# Antibody Fv design against a Fis family transcriptional regulator

The target was a bacterial Fis family transcriptional regulator.

Target sequence: MEGKKMKKNKHTGSNFHDFLKEEGMIEEVQAMATKKILIMELLEAMEEMQINKSQMAKEMHTSRSVVNNLLDDKNATLKLITLQKAANILGRKLVIKLT

Starting heavy and light chains, each numbered sequentially: VH: QVQLQQSDAELVKPGASVKISCKASGYDFTSQFMHWAKQKPEQGLEWIGYIYPKLDIAKYNEKFKGKATLTADKSSSTAYMQLNSLTSEDSAVYFCKRPNKQHWGQGTTLTVSS VL: DIQMTQSPASLSVSVGETVTITCRASENINNMLAWYQQKQGKSPQLLVYAASKLSDGVPSRFSGSGSGTQYSLKINSLQSEDFGSYYCQHFGSYPRTFGGGTRLEIK

All structures and binding effects were predicted by computation, and none was measured.

## 1. Heavy L55I and light Y49G

Heavy Leu55 in CDR-H2 lay against target Met40 and Asp73, and light framework Tyr49 against target Gln50. With L55I and Y49G, predicted affinity fell below that of the starting design, which remained the current lead. The mutant could not be placed reliably. Earlier branching at heavy 55 or loss of the tyrosine ring could have been responsible.

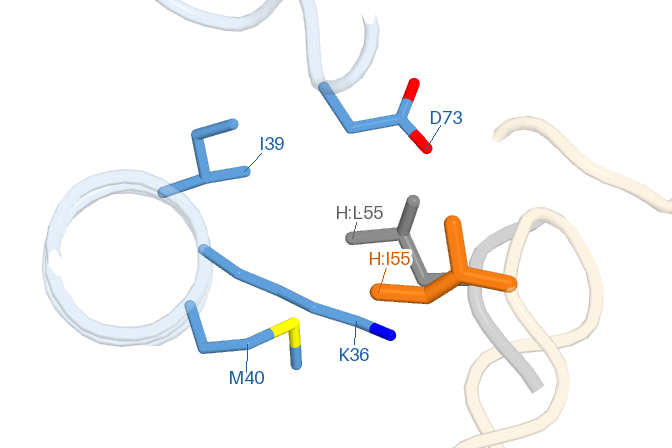
Heavy L55I overlaid on the earlier pose by target Lys36, Ile39, Met40 and Asp73, with the old side chain gray, the new orange and target residues blue. Each close-up shows one of several predicted models, with close polar atoms joined by dashes; the text follows the consensus of the predictions, so the two can differ.

## 2. Heavy P99F and Q102W

In CDR-H3, Pro99 touched target Glu47, while Gln102 had no stable partner. P99F with Q102W put predicted binding up, making this the current lead. Phe99 still met Glu47, Trp102 reached target Gln50, and light Phe91 gained contact with target Glu48. Larger side chains may have covered more surface, but neither substitution could be credited alone.

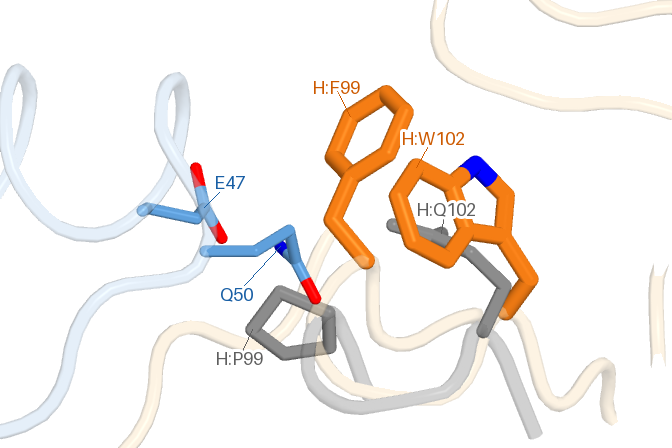
Heavy P99F and Q102W with target Glu47 and Gln50.

## 3. Light M32R

Met32 in CDR-L1 rested on target Glu48. The M32R mutant was compared with the current lead, and its predicted binding was judged better, so it took over. Arg32 formed a salt bridge with Glu48, which probably outweighed its proximity to positively charged target Arg92. Light Arg96 also traded target Glu47 for Glu44, while heavy Lys59 lost its bridge to Glu44.

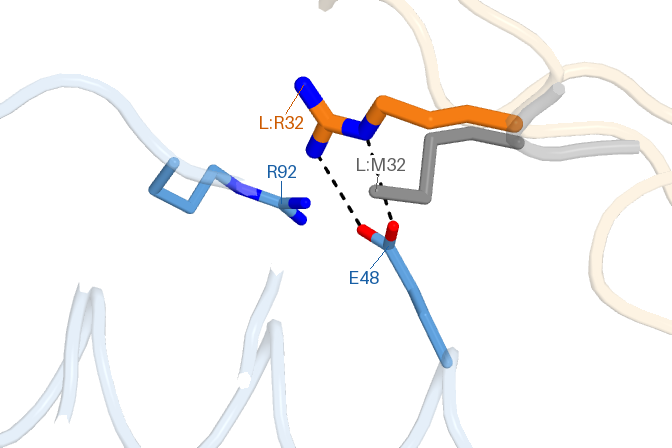
Light M32R with target Glu48 and Arg92, the old binder overlaid on the new pose.

## 4. Light A50R and R96I

Ala50 in CDR-L2 grazed target Met49, and Arg96 in CDR-L3 formed salt bridges with target Glu44 and Glu48. The binder with A50R and R96I was a weaker predicted hit than the current lead and was dropped. Arg50 only brushed Met49 and target Gln50, and Ile96 held no lasting contact. The relocated positive charge apparently found no acid to pair with.

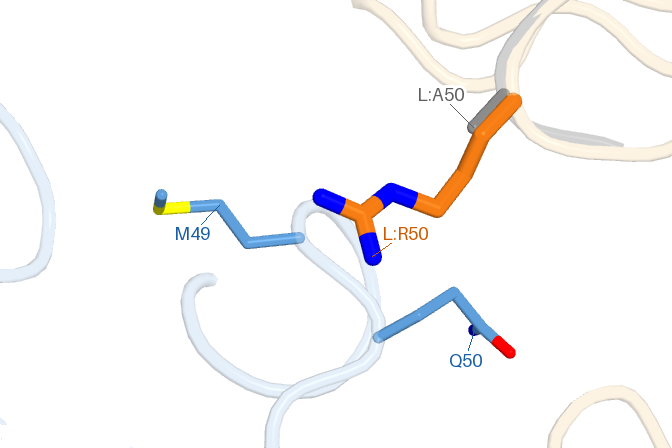
Light A50R with target Met49 and Gln50, the old binder overlaid on the new pose.

## 5. Light R32I and Y94N

Arg32 paired with target Glu48 and touched target Arg92, while Tyr94 in CDR-L3 packed against and hydrogen-bonded to target Glu44. Once R32I and Y94N were made, the binder was predicted to bind far worse, and both were discarded. No dependable pose emerged. Losing a charge partner and an aromatic ring together plausibly undermined the hold on these glutamates.

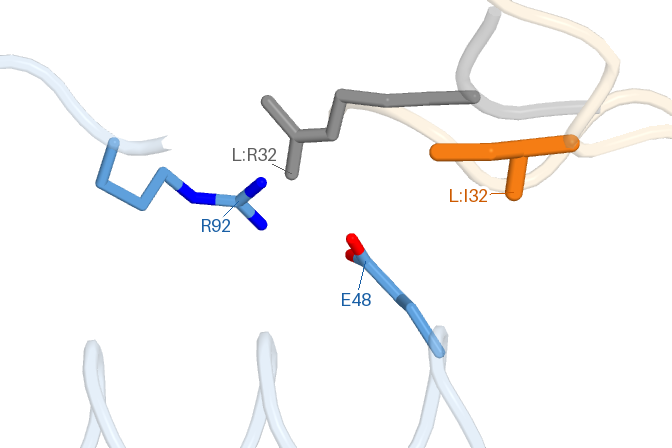
Light R32I with target Glu48 and Arg92.

## 6. Heavy I57P and light F91E

Heavy Ile57 in CDR-H2 contacted target Met40, and light Phe91 in CDR-L3 contacted target Glu48. With I57P and F91E, predicted affinity fell steeply, so the current lead stood. Pro57 lost Met40, Glu91 set a negative charge beside Glu48, and light Arg96 lost its bridge to target Glu44. Repulsion and poorer hydrophobic packing may both have contributed.

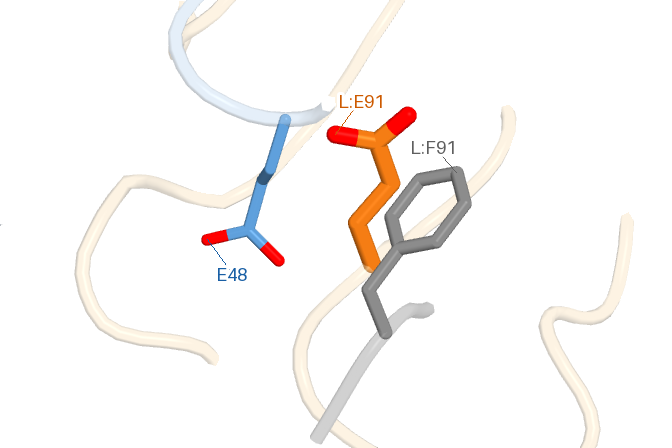
Light F91E with target Glu48.

## 7. Heavy F33D and K101I

Phe33 in CDR-H1 lay across target Met40, Leu43, Glu44 and Glu47, and Lys101 in CDR-H3 made a backbone hydrogen bond to target Gln50. F33D with K101I sent predicted binding far down, and the pair was rejected. The pose was uncertain. Aspartate seemed ill suited to a greasy patch flanked by acids, although K101I also removed a positive charge.

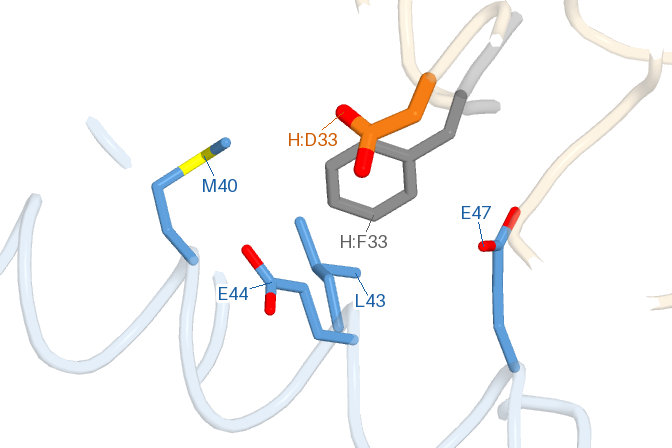
Heavy F33D overlaid on the earlier pose by target Met40, Leu43, Glu44 and Glu47.

## 8. Heavy N100D

Asn100 in CDR-H3 only skimmed target Glu47 and Gln50. The N100D mutant was judged better in predicted binding and became the current lead. The pose shifted, and Asp100 hydrogen-bonded to target Asn52, whose amide can donate to a carboxylate. Heavy Phe99 reached target Ile51 and Asn52, heavy Lys59 regained target Glu44, and light Arg32 left target Arg92. The benefit probably came from this wider reseating as well as the new bond.

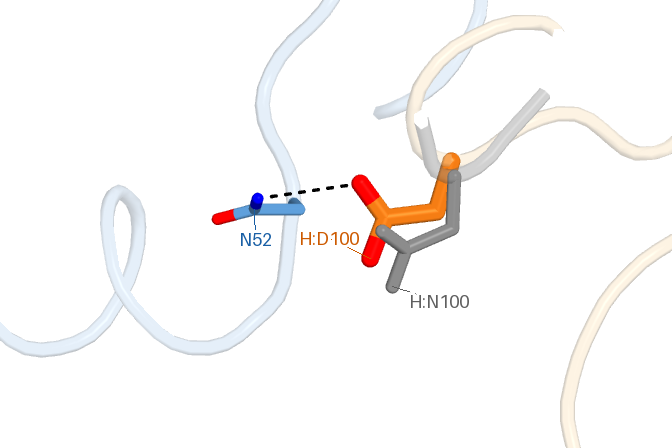
Heavy N100D with target Asn52, the old binder overlaid on the new pose.

## 9. Heavy Y52K and light Y94G

Heavy Tyr52 in CDR-H2 covered target Met40 and Leu43. Light Tyr94 touched target Glu44 and hydrogen-bonded to target Glu47. The binder with Y52K and Y94G was a much weaker predicted hit and went no further. It had no trustworthy pose. Lysine likely made a poor cover for hydrophobic residues, and glycine offered no side chain to replace the ring.

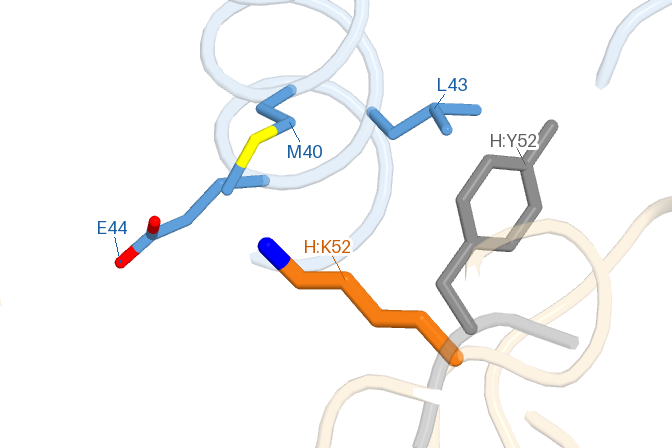
Heavy Y52K with target Met40, Leu43 and Glu44.

## 10. Heavy Y50N and L55G

In CDR-H2, Tyr50 pressed on target Met40 and hydrogen-bonded to target Glu44, while Leu55 now met target Lys36 and Asp73. When Y50N and L55G were made, the binder was expected to bind far worse, leaving the current lead in place. Asn50 merely grazed target Glu47, and Gly55 had no consistent contact. The heavy Lys59 salt bridge and heavy Asp100 hydrogen bond also vanished, suggesting that shrinking these side chains unsettled the wider interface.

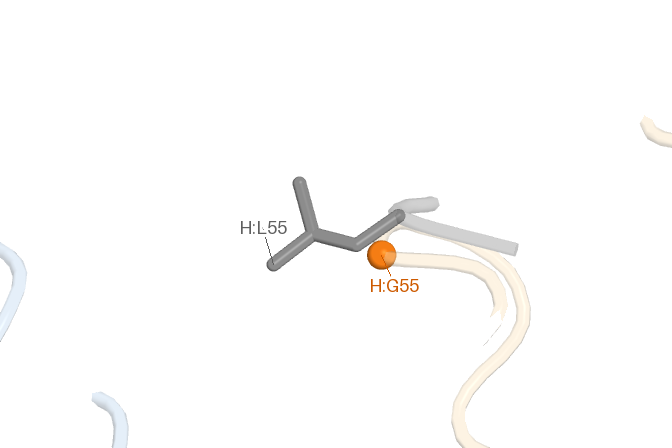
Heavy L55G, the old binder overlaid on the new pose, with no target residue close enough to draw.

## 11. Light Y49N and F91V

Tyr49 leaned on target Gln50, while Phe91 by now only brushed target Glu47, Glu48 and Gln50. With Y49N and F91V, predicted affinity stayed about where it was, and neither was kept. Asn49 lightly touched Gln50, and Val91 lightly touched Glu48. These rings seemed dispensable here, perhaps helped by a new hydrogen bond from heavy Trp102 to Gln50.

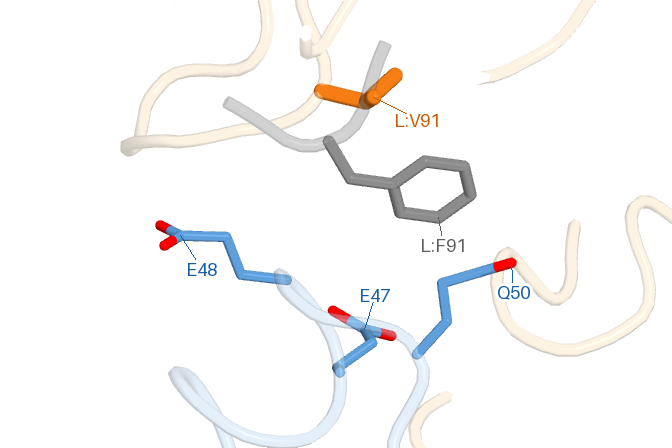
Light F91V with target Glu47, Glu48 and Gln50.

## 12. Heavy F99T

Phe99 spanned target Glu47, Gln50, Ile51 and Asn52. F99T left predicted binding roughly flat against the current lead, so phenylalanine stayed. Thr99 touched and hydrogen-bonded to Glu47, and heavy Trp102 bonded to Gln50, while heavy Asp100 lost its bond to Asn52 and heavy Lys54 its salt bridge to target Asp73. Gains and losses may have cancelled.

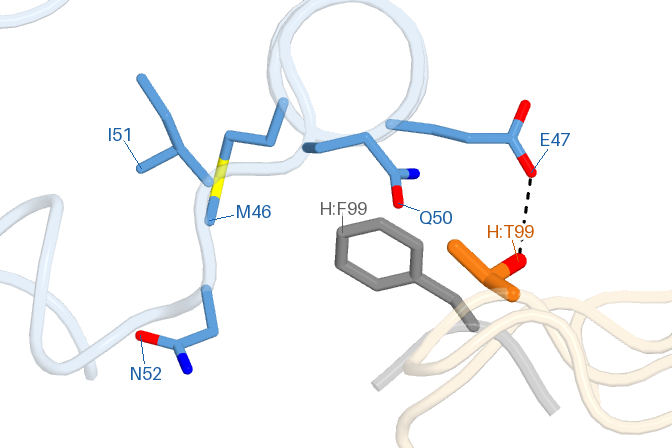
Heavy F99T with target Met46, Glu47, Gln50, Ile51 and Asn52.

## 13. Heavy I57V

Ile57 sat against target Met40. The I57V mutant was judged about equivalent in predicted binding and was not adopted. Val57 kept the contact, suggesting that a branched hydrophobic side chain could do this job with one carbon fewer.

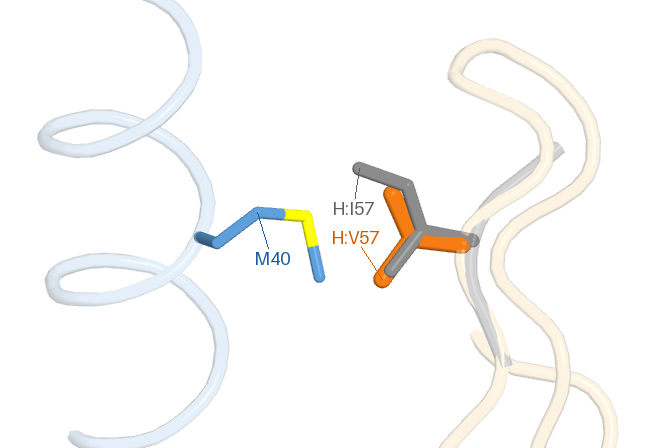
Heavy I57V with target Met40.

## 14. Heavy D56G and W102Q

Asp56 in CDR-H2 had no regular partner, and Trp102 touched target Gln50. The binder with D56G and W102Q, the latter restoring the starting residue, was a stronger predicted hit and became the current lead. Neither new residue held a steady contact. Heavy Tyr50 gained packing on target Glu44, and light Arg96 lost a bridge to target Glu47, which did not explain the result. Removing an acid or freeing the loop might have helped, but neither substitution was tested alone.

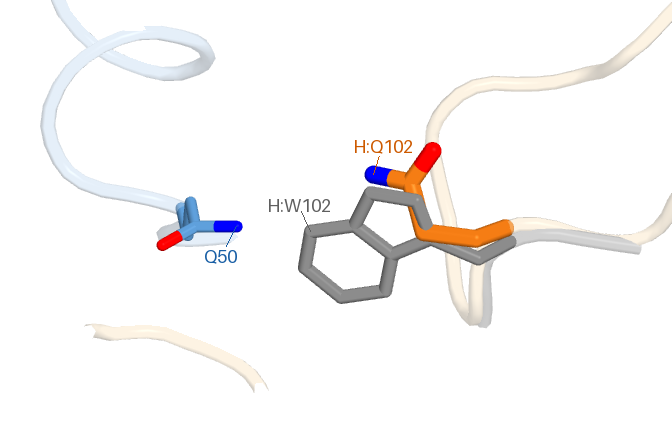
Heavy W102Q with target Gln50.

## 15. Heavy F33P

Phe33 still covered target Met40, Leu43, Glu44 and Glu47. With F33P made, the binder was predicted to bind far worse, and the current lead was retained. Pro33 reached only Leu43. Heavy Phe99 left target Gln50 and Ile51, and heavy Asp100 lost its bond to target Asn52. This single substitution suggested that the broad ring anchored the interface, though proline may also have distorted the loop.

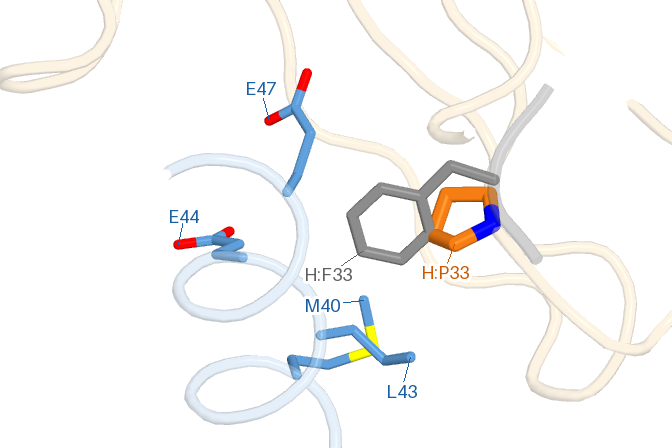
Heavy F33P with target Met40, Leu43, Glu44 and Glu47.

## 16. Light N30G

Asn30 in CDR-L1 made no persistent contact with the target. N30G left predicted binding essentially flat and was not carried forward. Gly30 made none either, so the position probably lay outside the working interface.

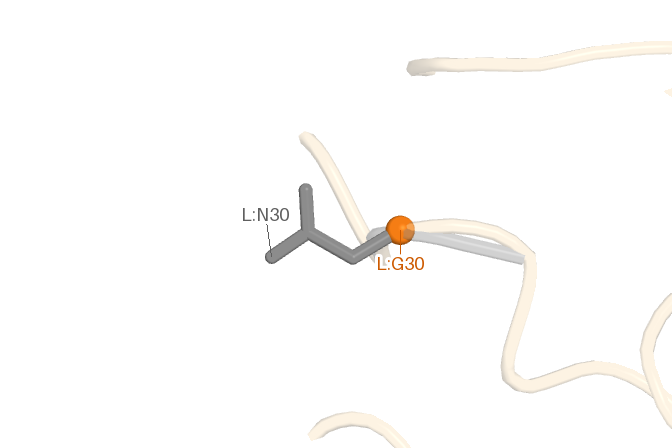
Light N30G, with no target residue near enough to draw.

## 17. Light Y94K

Tyr94 packed against target Glu44. The predicted binding of the Y94K mutant was judged worse, and tyrosine stayed. Lys94 formed a salt bridge with Glu44, but heavy Lys59 lost its own. The mutant apparently just exchanged one charge partner for another while giving up the ring.

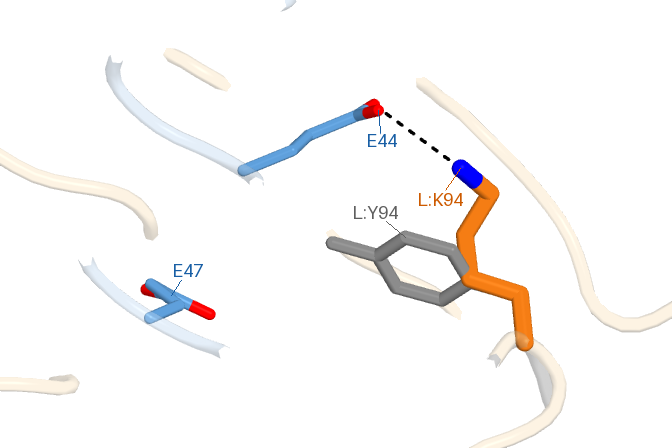
Light Y94K with target Glu44 and Glu47.

## 18. Heavy F33Y and F99R

Phe33 lay over target Met40, Leu43, Glu44 and Glu47, and Phe99 over target Glu47, Gln50 and Ile51. The binder with F33Y and F99R was a far weaker predicted hit and was set aside. It could not be positioned with confidence. The added hydroxyl may have crowded a snug site, or the long, charged arginine may have fitted poorly.

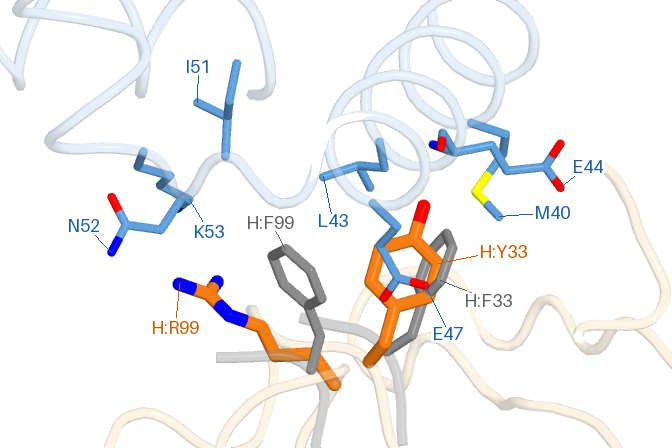
Heavy F33Y and F99R overlaid on the earlier pose by target Met40, Leu43, Glu44, Glu47, Ile51, Asn52 and Lys53.

## The final design and what the target wanted

Mutant 14 was the best overall, carrying heavy D56G, P99F and N100D and light M32R. It was predicted to bind far better than the start, with a confidently modelled interface.

Final sequences: VH: QVQLQQSDAELVKPGASVKISCKASGYDFTSQFMHWAKQKPEQGLEWIGYIYPKLGIAKYNEKFKGKATLTADKSSSTAYMQLNSLTSEDSAVYFCKRFDKQHWGQGTTLTVSS VL: DIQMTQSPASLSVSVGETVTITCRASENINNRLAWYQQKQGKSPQLLVYAASKLSDGVPSRFSGSGSGTQYSLKINSLQSEDFGSYYCQHFGSYPRTFGGGTRLEIK

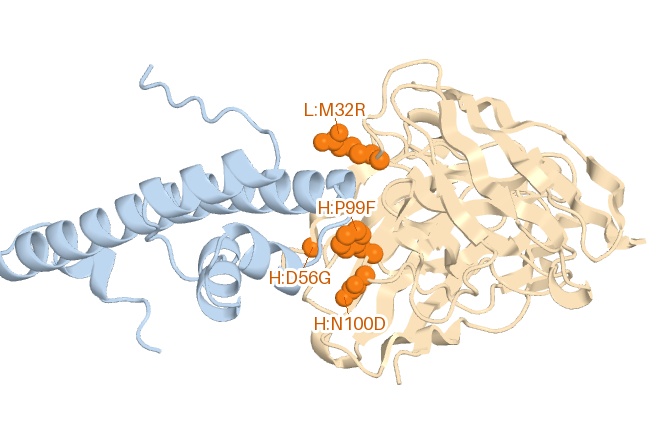
The final complex, with the target pale blue, the binder pale orange and side chains that differ from the start as orange spheres.

The predictions favored aromatic cover over the target's helical Met40, Leu43, Glu44 and Glu47. Heavy Phe33 had the clearest support, joined by heavy Tyr50 and Tyr52 and light Tyr94. Heavy 57 accepted isoleucine or valine against Met40, and heavy 99 accepted phenylalanine or threonine against Glu47.

Around this core, they favored well-placed polar partners: light Arg32 for target Glu48 and heavy Asp100 for target Asn52. The final model also paired heavy Lys59, His35 and Lys54 with target Glu44, Glu47 and Asp73, respectively, though these positions were never varied.

The predictions argued against shrinking the core aromatics or trading one for a salt bridge to an acid that already had a partner. Less certainly, because the substitutions came in pairs, they also disfavored placing acids against the target's glutamates.